The target is the phosphocarrier protein HPr from Gammaproteobacteria.

Target sequence: MIQRAVTISAPHGLHTRPAALLVKAAQDFPCTITVLSQGRQASAKSLFRLQTLDLRYGTEITLQAEGEQAEQAIDRLSDMLSDLK

Starting nanobody binder, numbered sequentially along the chain: EVQLVESGGGVVQPGGSLRLSCAASGFTFSDSEMYWYRQAAGIERELIAAIVSEGLTGYVDSVKGRFTISRDNSENTMYLQMNSLRAEDTGLYYCARRPEGGYNINNLDGWIWGQGTLVTVSS

Structure prediction before any mutation:
Amino acid sequence: MIQRAVTISAPHGLHTRPAALLVKAAQDFPCTITVLSQGRQASAKSLFRLQTLDLRYGTEITLQAEGEQAEQAIDRLSDMLSDLK
Amino acid sequence: EVQLVESGGGVVQPGGSLRLSCAASGFTFSDSEMYWYRQAAGIERELIAAIVSEGLTGYVDSVKGRFTISRDNSENTMYLQMNSLRAEDTGLYYCARRPEGGYNINNLDGWIWGQGTLVTVSS
């Protein structure tokens, strides 16, 4: 299990467009990937559940991955979250 | 002035198909995130599907594999192709546009809605 803290840099938070791009990227990996924020969690592969987490600009989240390619998934998704708008 | 107008609803047998349209005006449709919701009698509106400006899509599990959302930016129109319809799909179908700056899909304050188009699936 790999965990990493990431700060949401999208100016309008993780609305549908950046969430959909994140989900598309997460679906390329076979591992289980979870976003944890403020005592709640959602799969990084679940477009609409992610959007219930109140992921506004500046929110720090934890990415959690377990399984095959977990490190690669965390690297890819953390880089993506840093650049998404 | 922003307007969304749904059409294409009707009465269909279980297993049948319908194609809904949402004509949009008053905003830059090609840049927008667009949504389909539905509402059965006595129930809150529920999200069905979304499509972003790049054409990426999302569906709730209950319609995944049966419904296809699409858009034609040259016609300012979004579509919902509904196949393998079931009685539980009966309801009023709305297209919707999220307000600028919204980030929580469960907070519908400020959303722009059409009038809805009725879909009835009856045996």

All structures and binding outcomes here are computer predictions, not measurements.

## Variant 1

Problem: If we swap in p.Glu33Gln, p.Glu54Asp and p.Asn106Ile, does the binder hold the target any differently?

Solution: Yes, it is predicted to lose hold, so the starting design remains the parent. In the parent, Glu33 in CDR1 hydrogen-bonds to target His15 and the backbone of Thr16 and Arg17. Glu54 in CDR2 forms a salt bridge with target Arg17, and Asn106 in CDR3 grazes target Thr52. Neutralizing one acid and shortening the other may weaken these polar links, but the variant cannot be placed reliably.

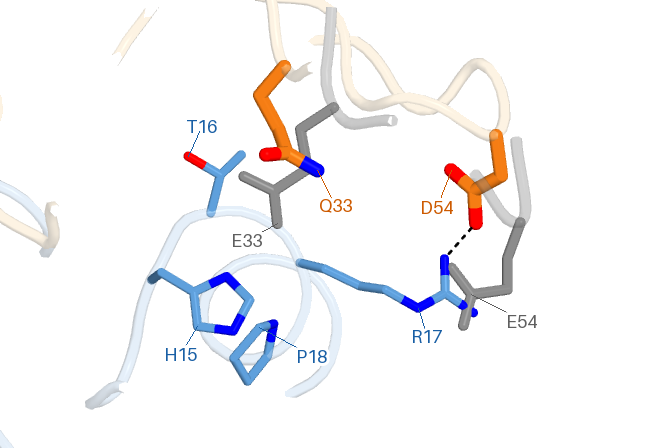
Substitutions p.Glu33Gln and p.Glu54Asp near target His15, Thr16 and Arg17, with old side chains gray, new ones orange and target residues blue. The close-ups each come from a single predicted structure, whose polar contacts are dashed; only those that persist from model to model count as bonds in the text.

## Variant 2

Problem: What is the predicted binding consequence of p.Leu56Tyr, p.Arg98Glu and p.Tyr103Ile?

Solution: Decline, so the parent stays. Its Leu56 in CDR2 rests against target Ala20 and Lys24. In CDR3, Arg98 meets target His15, while Tyr103 lies against target Asp54 and Arg56, hydrogen-bonding to the latter. An isoleucine side chain cannot form such a bond, but the new contacts are uncertain and any of the substitutions could be responsible.

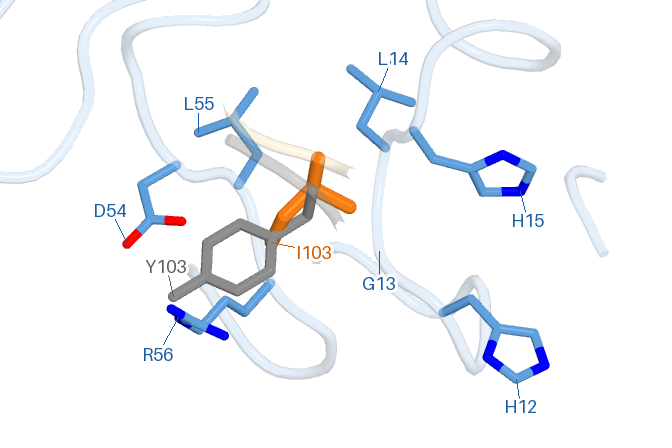
Substitution p.Tyr103Ile beside target His15, Asp54 and Arg56.

## Variant 3

Problem: Do p.Glu54Gln and p.Leu56His make this a better or a worse binder?

Solution: A worse binder, by prediction, and neither is kept. Glutamine removes the charge that pairs with target Arg17, and histidine puts a polar ring where leucine meets target Ala20 and Lys24. Either could be costly, though no dependable structure shows how.

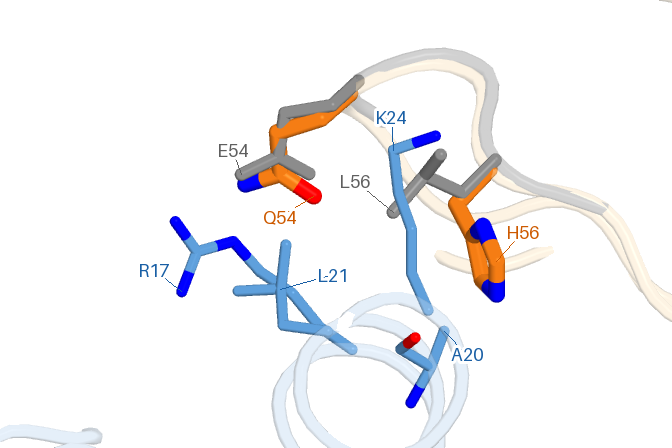
Substitutions p.Leu56His and p.Glu54Gln, overlaid on the parent's pose near target Arg17, Ala20 and Lys24.

## Variant 4

Problem: After p.Val52Tyr and p.Tyr103Gln, does the binder bind more or less avidly?

Solution: Less avidly, the prediction suggests, and the parent stands. Its Val52 in CDR2 sits against target Thr16 and Arg17, where tyrosine may be too bulky. Glutamine at 103 also gives up the ring lying against target Asp54 and Arg56. The variant's own placement is unresolved.

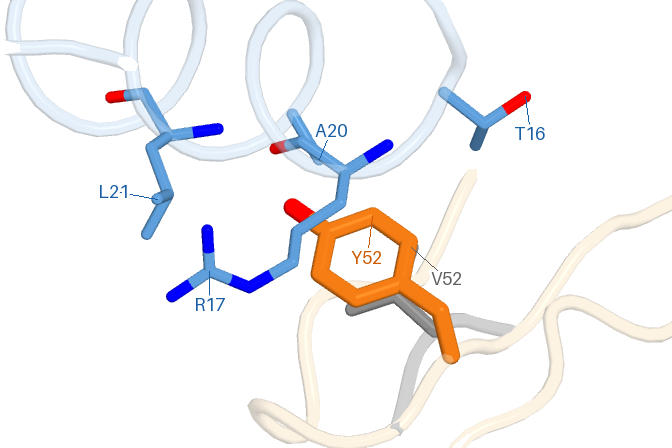
Substitution p.Val52Tyr, overlaid on the parent's pose near target Thr16, Arg17 and Ala20.

## Variant 5

Problem: With p.Glu33Asp, p.Val52Ile and p.Gly101Tyr swapped in, does the binder's hold change?

Solution: Yes, its predicted hold weakens, and the parent is retained. Aspartate shortens the reach toward target His15, isoleucine adds bulk beside target Thr16 and Arg17, and tyrosine replaces a CDR3 glycine that only brushes target His12. With no trustworthy structure, the cause remains open.

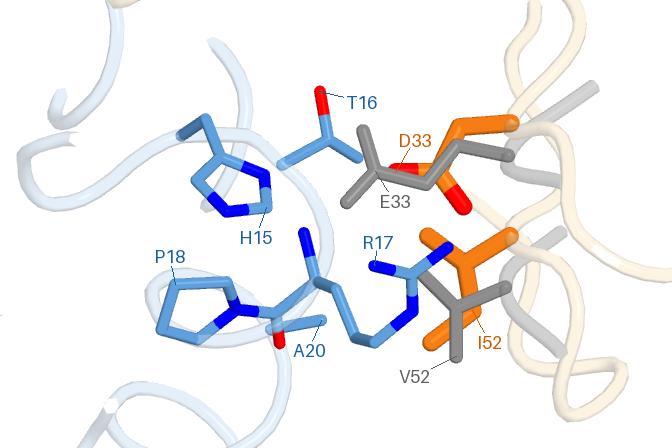
Substitutions p.Glu33Asp and p.Val52Ile beside target His15, Thr16 and Arg17.

## Variant 6

Problem: What verdict describes the predicted effect of p.Glu33Asp and p.Gly58Phe on binding?

Solution: Negligible, so the parent stays. Gly58 in CDR2 scarcely reaches target Leu47 and Phe48, whereas Phe58 nestles against both, plus target Ala20, Val23 and Lys24. Binder Tyr35 gains packing against target Thr16. Asp33, however, loses the hydrogen bonds to target His15 and the Thr16 backbone, keeping the one to the Arg17 backbone. The hydrophobic gain and polar loss may cancel.

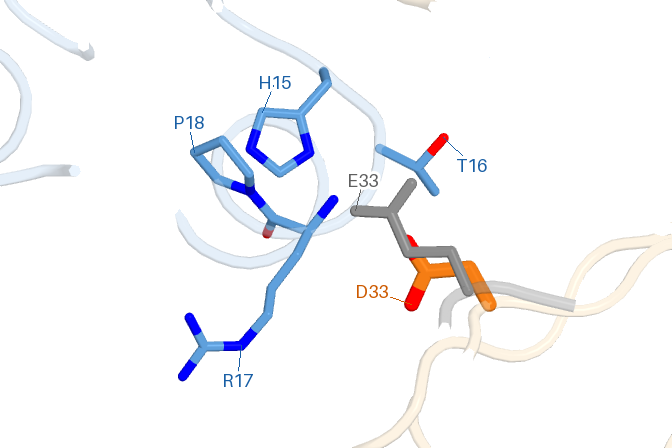
Substitution p.Glu33Asp beside target His15, Thr16 and Arg17.

## Variant 7

Problem: Would you judge the binder better or worse with p.Arg98Ala, p.Gly101Tyr and p.Trp111Phe?

Solution: Worse, as computed, and all are dropped. Alanine removes the long side chain touching target His15, while tyrosine adds bulk near target His12. Binder Trp111 has no lasting target contact, so any effect there may come through CDR3 shape. The modelled complex is too uncertain to say more.

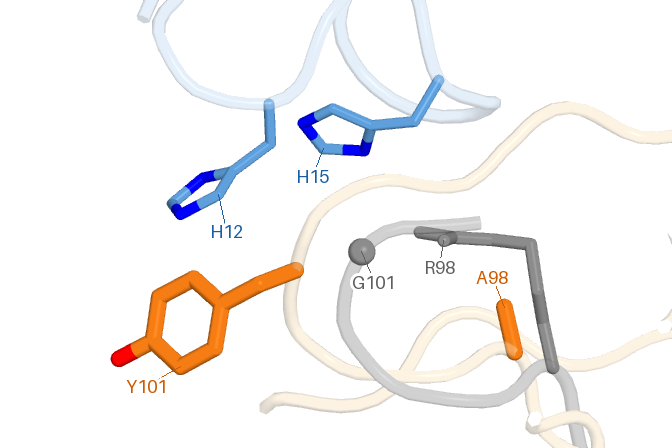
Substitutions p.Arg98Ala and p.Gly101Tyr near target His12 and His15.

## Variant 8

Problem: Is binding more or less avid after p.Arg98Leu, p.Gly101Tyr and p.Ile105Tyr?

Solution: Less avid, according to the prediction, leaving the parent unchanged. Its Ile105 in CDR3 leans on target Gln51, and their backbones share a hydrogen bond. A larger ring might disturb that pairing, but so might the changes near target His12 and His15. No clear binding arrangement emerges.

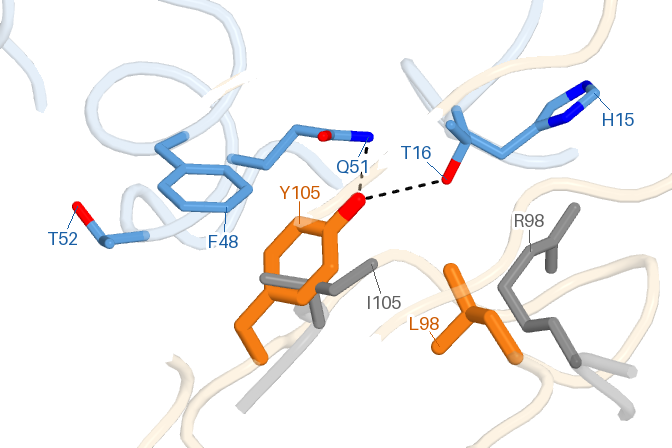
Substitutions p.Ile105Tyr and p.Arg98Leu near target His15, Thr16 and Gln51.

## Variant 9

Problem: If we introduce p.Gly58Phe and p.Gly101Tyr, does the binder hold on any differently?

Solution: Yes, it is predicted to hold on far better, and becomes the parent. Both glycines made only glancing contact. Now Phe58 covers the largely hydrophobic patch of target Ala20, Val23, Lys24, Leu47 and Phe48, and Tyr101 lies against target His12 and His15. New backbone hydrogen bonds link binder Thr57 to target Lys24 and binder Gly102 to target Thr16, while Glu33 loses its hydrogen bonds to the target. The added contacts plausibly outweigh that loss, though neither substitution is tested alone.

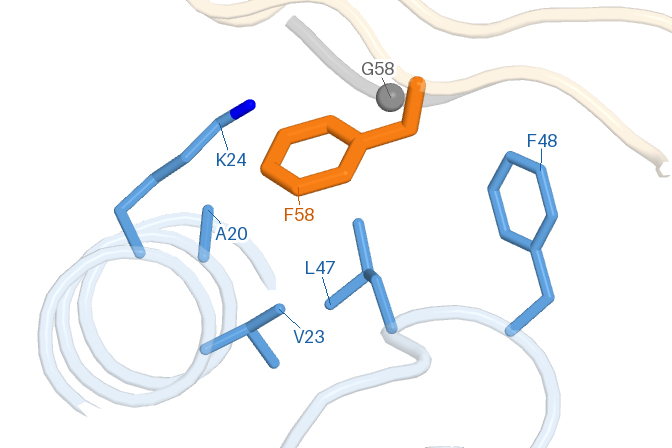
Substitution p.Gly58Phe among target Ala20, Val23, Lys24, Leu47 and Phe48.

## Variant 10

Problem: What do p.Arg98Asn, p.Tyr101Ala and p.Tyr103Leu bring to predicted binding?

Solution: Improvement, and this variant, still carrying Phe58, becomes the parent. Tyr103 touched target His15, Asp54 and Arg56; Leu103 fits against target Gly13, Leu14, His15 and Arg56, while binder Asn104 gains packing against target Asp54. Ala101 keeps contact with target His15 but not His12. Asn98 gives up the hydrogen bonds that the previous parent's Arg98 made to target Thr16 and Gln51, and binder Tyr35 loses its bond to target Thr16. A closer fit between CDR3 and the target's loops may more than compensate.

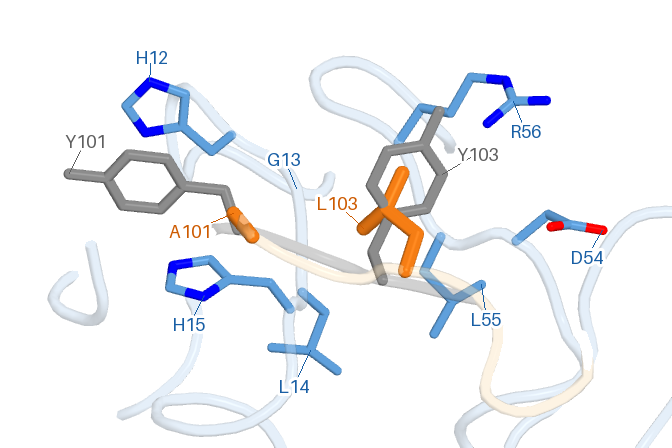
Substitutions p.Tyr103Leu and p.Tyr101Ala beside target His12 through His15, Asp54 and Arg56.

## Variant 11

Problem: Could you assess whether p.Phe58Gly and p.Leu103Tyr give a better or a worse binder?

Solution: A far worse binder is predicted, so the parent stays. These reversions remove the ring covering target Ala20, Val23, Leu47 and Phe48, and replace the leucine fitted against target Gly13 through His15. Both losses may matter, although the variant has no reliable placement.

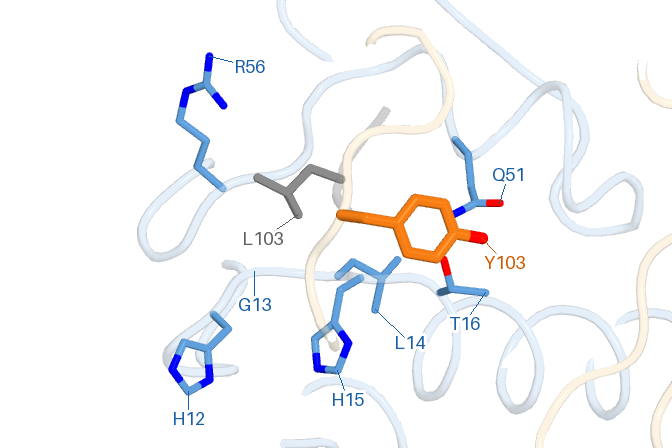
Substitution p.Leu103Tyr, overlaid on the parent's pose near target Gly13, Leu14, His15 and Arg56.

## Variant 12

Problem: After p.Val52Met, p.Leu56Asp and p.Tyr59Asn, is the target bound more or less avidly?

Solution: Far less avidly, as modelled, and none is kept. The parent's Val52 and Leu56 both touch target Ala20, along with target Arg17 and Lys24 respectively, while Tyr59 skims target Phe48. The new contacts are unknown, but methionine may crowd this helix, and aspartate would put a charge beside nonpolar Ala20.

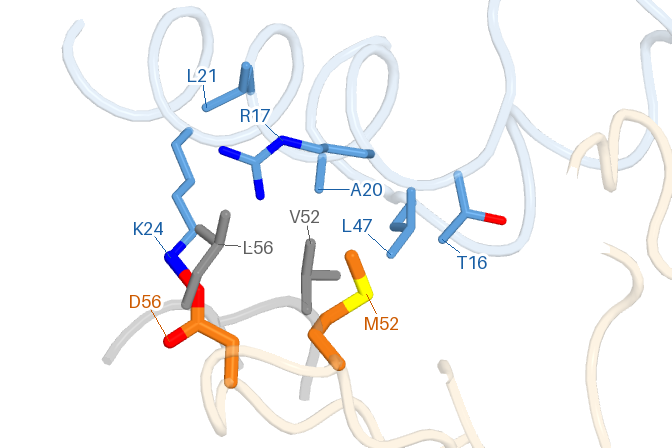
Substitutions p.Val52Met and p.Leu56Asp near target Arg17, Ala20 and Lys24.

## Variant 13

Problem: Does swapping in p.Val52Ser, p.Ser53Ala and p.Leu56Ile alter the binder's hold?

Solution: Yes, its predicted hold falls sharply, and the parent remains. Serine at 52 offers less nonpolar surface to target Arg17 and Ala20, and isoleucine's earlier branching may fit target Ala20 and Lys24 poorly. The parent's Ser53 only grazes target Arg17. No settled structure is available to check these ideas.

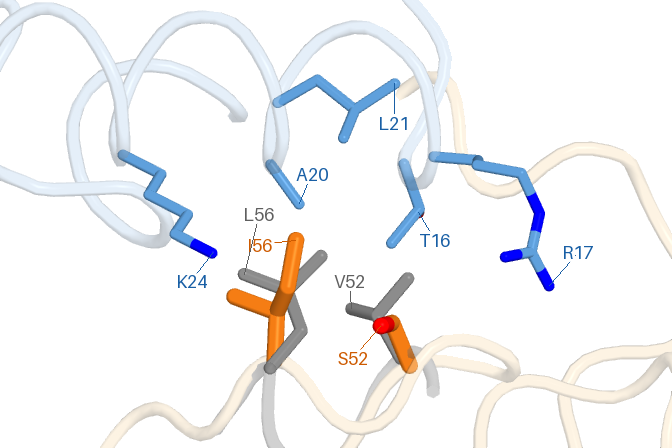
Substitutions p.Leu56Ile and p.Val52Ser, overlaid on the parent's pose near target Arg17, Ala20 and Lys24.

## Variant 14

Problem: What word sums up the predicted binding consequence of p.Val52Leu, p.Ser53Asn and p.Phe58Tyr?

Solution: Decline, and a steep one, so the parent stands. Leucine and asparagine add bulk near target Arg17, and tyrosine brings a hydroxyl toward target Val23, Leu47 and Phe48. Crowding or burial of an unpaired polar group could explain it, but the variant's geometry is uncertain.

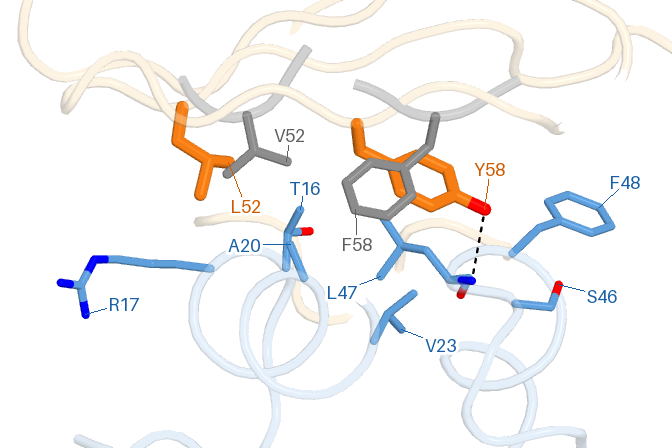
Substitutions p.Phe58Tyr and p.Val52Leu near target Arg17, Val23, Leu47 and Phe48.

## Variant 15

Problem: Do p.Tyr59Leu and p.Leu103Tyr turn this into a better or a worse binder?

Solution: A far worse one, by prediction, and both are discarded. Tyr103 rests against target Asp54 and Arg56, abandoning leucine's contacts with target Gly13, Leu14 and His15. Leu59 loses only a faint touch on target Phe48. Together with variant 11, this points toward position 103, although Tyr59 might also support the binder's fold.

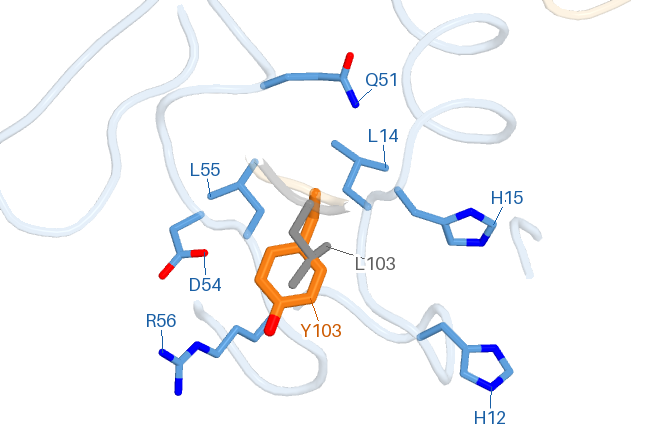
Substitution p.Leu103Tyr beside target Leu14, His15, Asp54 and Arg56.

## Variant 16

Problem: Following p.Gly102Asn and p.Asn104Ser, does the binder bind more or less avidly?

Solution: Far less avidly, the prediction says, so the parent is kept. Asn102 loses glycine's backbone hydrogen bond to target Thr16, perhaps because the loop needs glycine's flexibility. Ser104 loses the hydrogen bond and packing with target Asp54 and merely brushes target Gln51 and Thr52. Binder Ala101 also leaves target His15, although Tyr35 regains its bond to target Thr16.

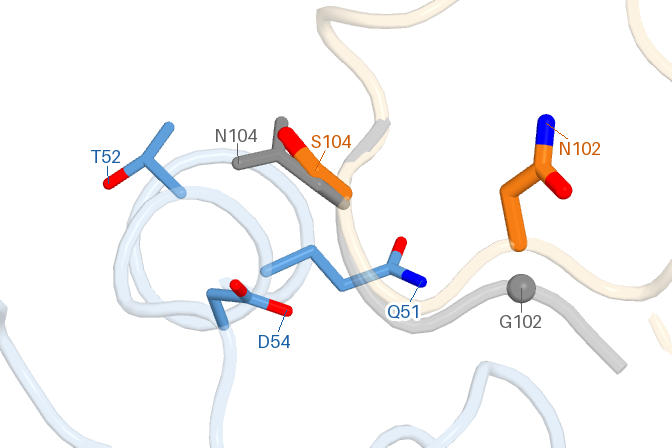
Substitutions p.Asn104Ser and p.Gly102Asn with target Gln51, Thr52 and Asp54.

## What the predictions favor

The best design is variant 10, predicted to bind far better than the start. It carries p.Gly58Phe, p.Arg98Asn, p.Gly101Ala and p.Tyr103Leu.

Final sequence: EVQLVESGGGVVQPGGSLRLSCAASGFTFSDSEMYWYRQAAGIERELIAAIVSEGLTFYVDSVKGRFTISRDNSENTMYLQMNSLRAEDTGLYYCARNPEAGLNINNLDGWIWGQGTLVTVSS

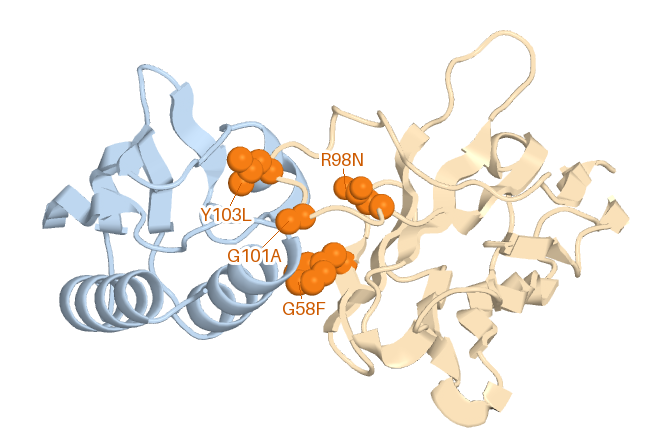
The final complex, with the target pale blue, the binder pale orange and side chains that differ from the start as orange spheres.

Against the target's helices, the predictions favor closely sized nonpolar side chains. Binder Phe58 covers target Ala20, Val23, Leu47 and Phe48, while binder Val52 and Leu56 flank target Ala20. The binder's own Leu47, Ala50 and Val60 gather around target Phe48, and its Glu33 touches target Thr16.

In CDR3, they favor a small Ala101 beside target His15 and an aliphatic Leu103 against target Gly13 through His15 and Arg56. Hydrogen bonds anchor this loop: the backbones of Gly102 and Ile105 pair with target Thr16 and Gln51, and polar Asn104 engages target Asp54.

Because substitutions always come in groups, single-position lessons are inferences. With that caution, the predictions argue against resizing binder Val52, making Leu56 polar or differently branched, removing or hydroxylating the Phe58 ring, restoring tyrosine at 103, and replacing Gly102 and Asn104 together.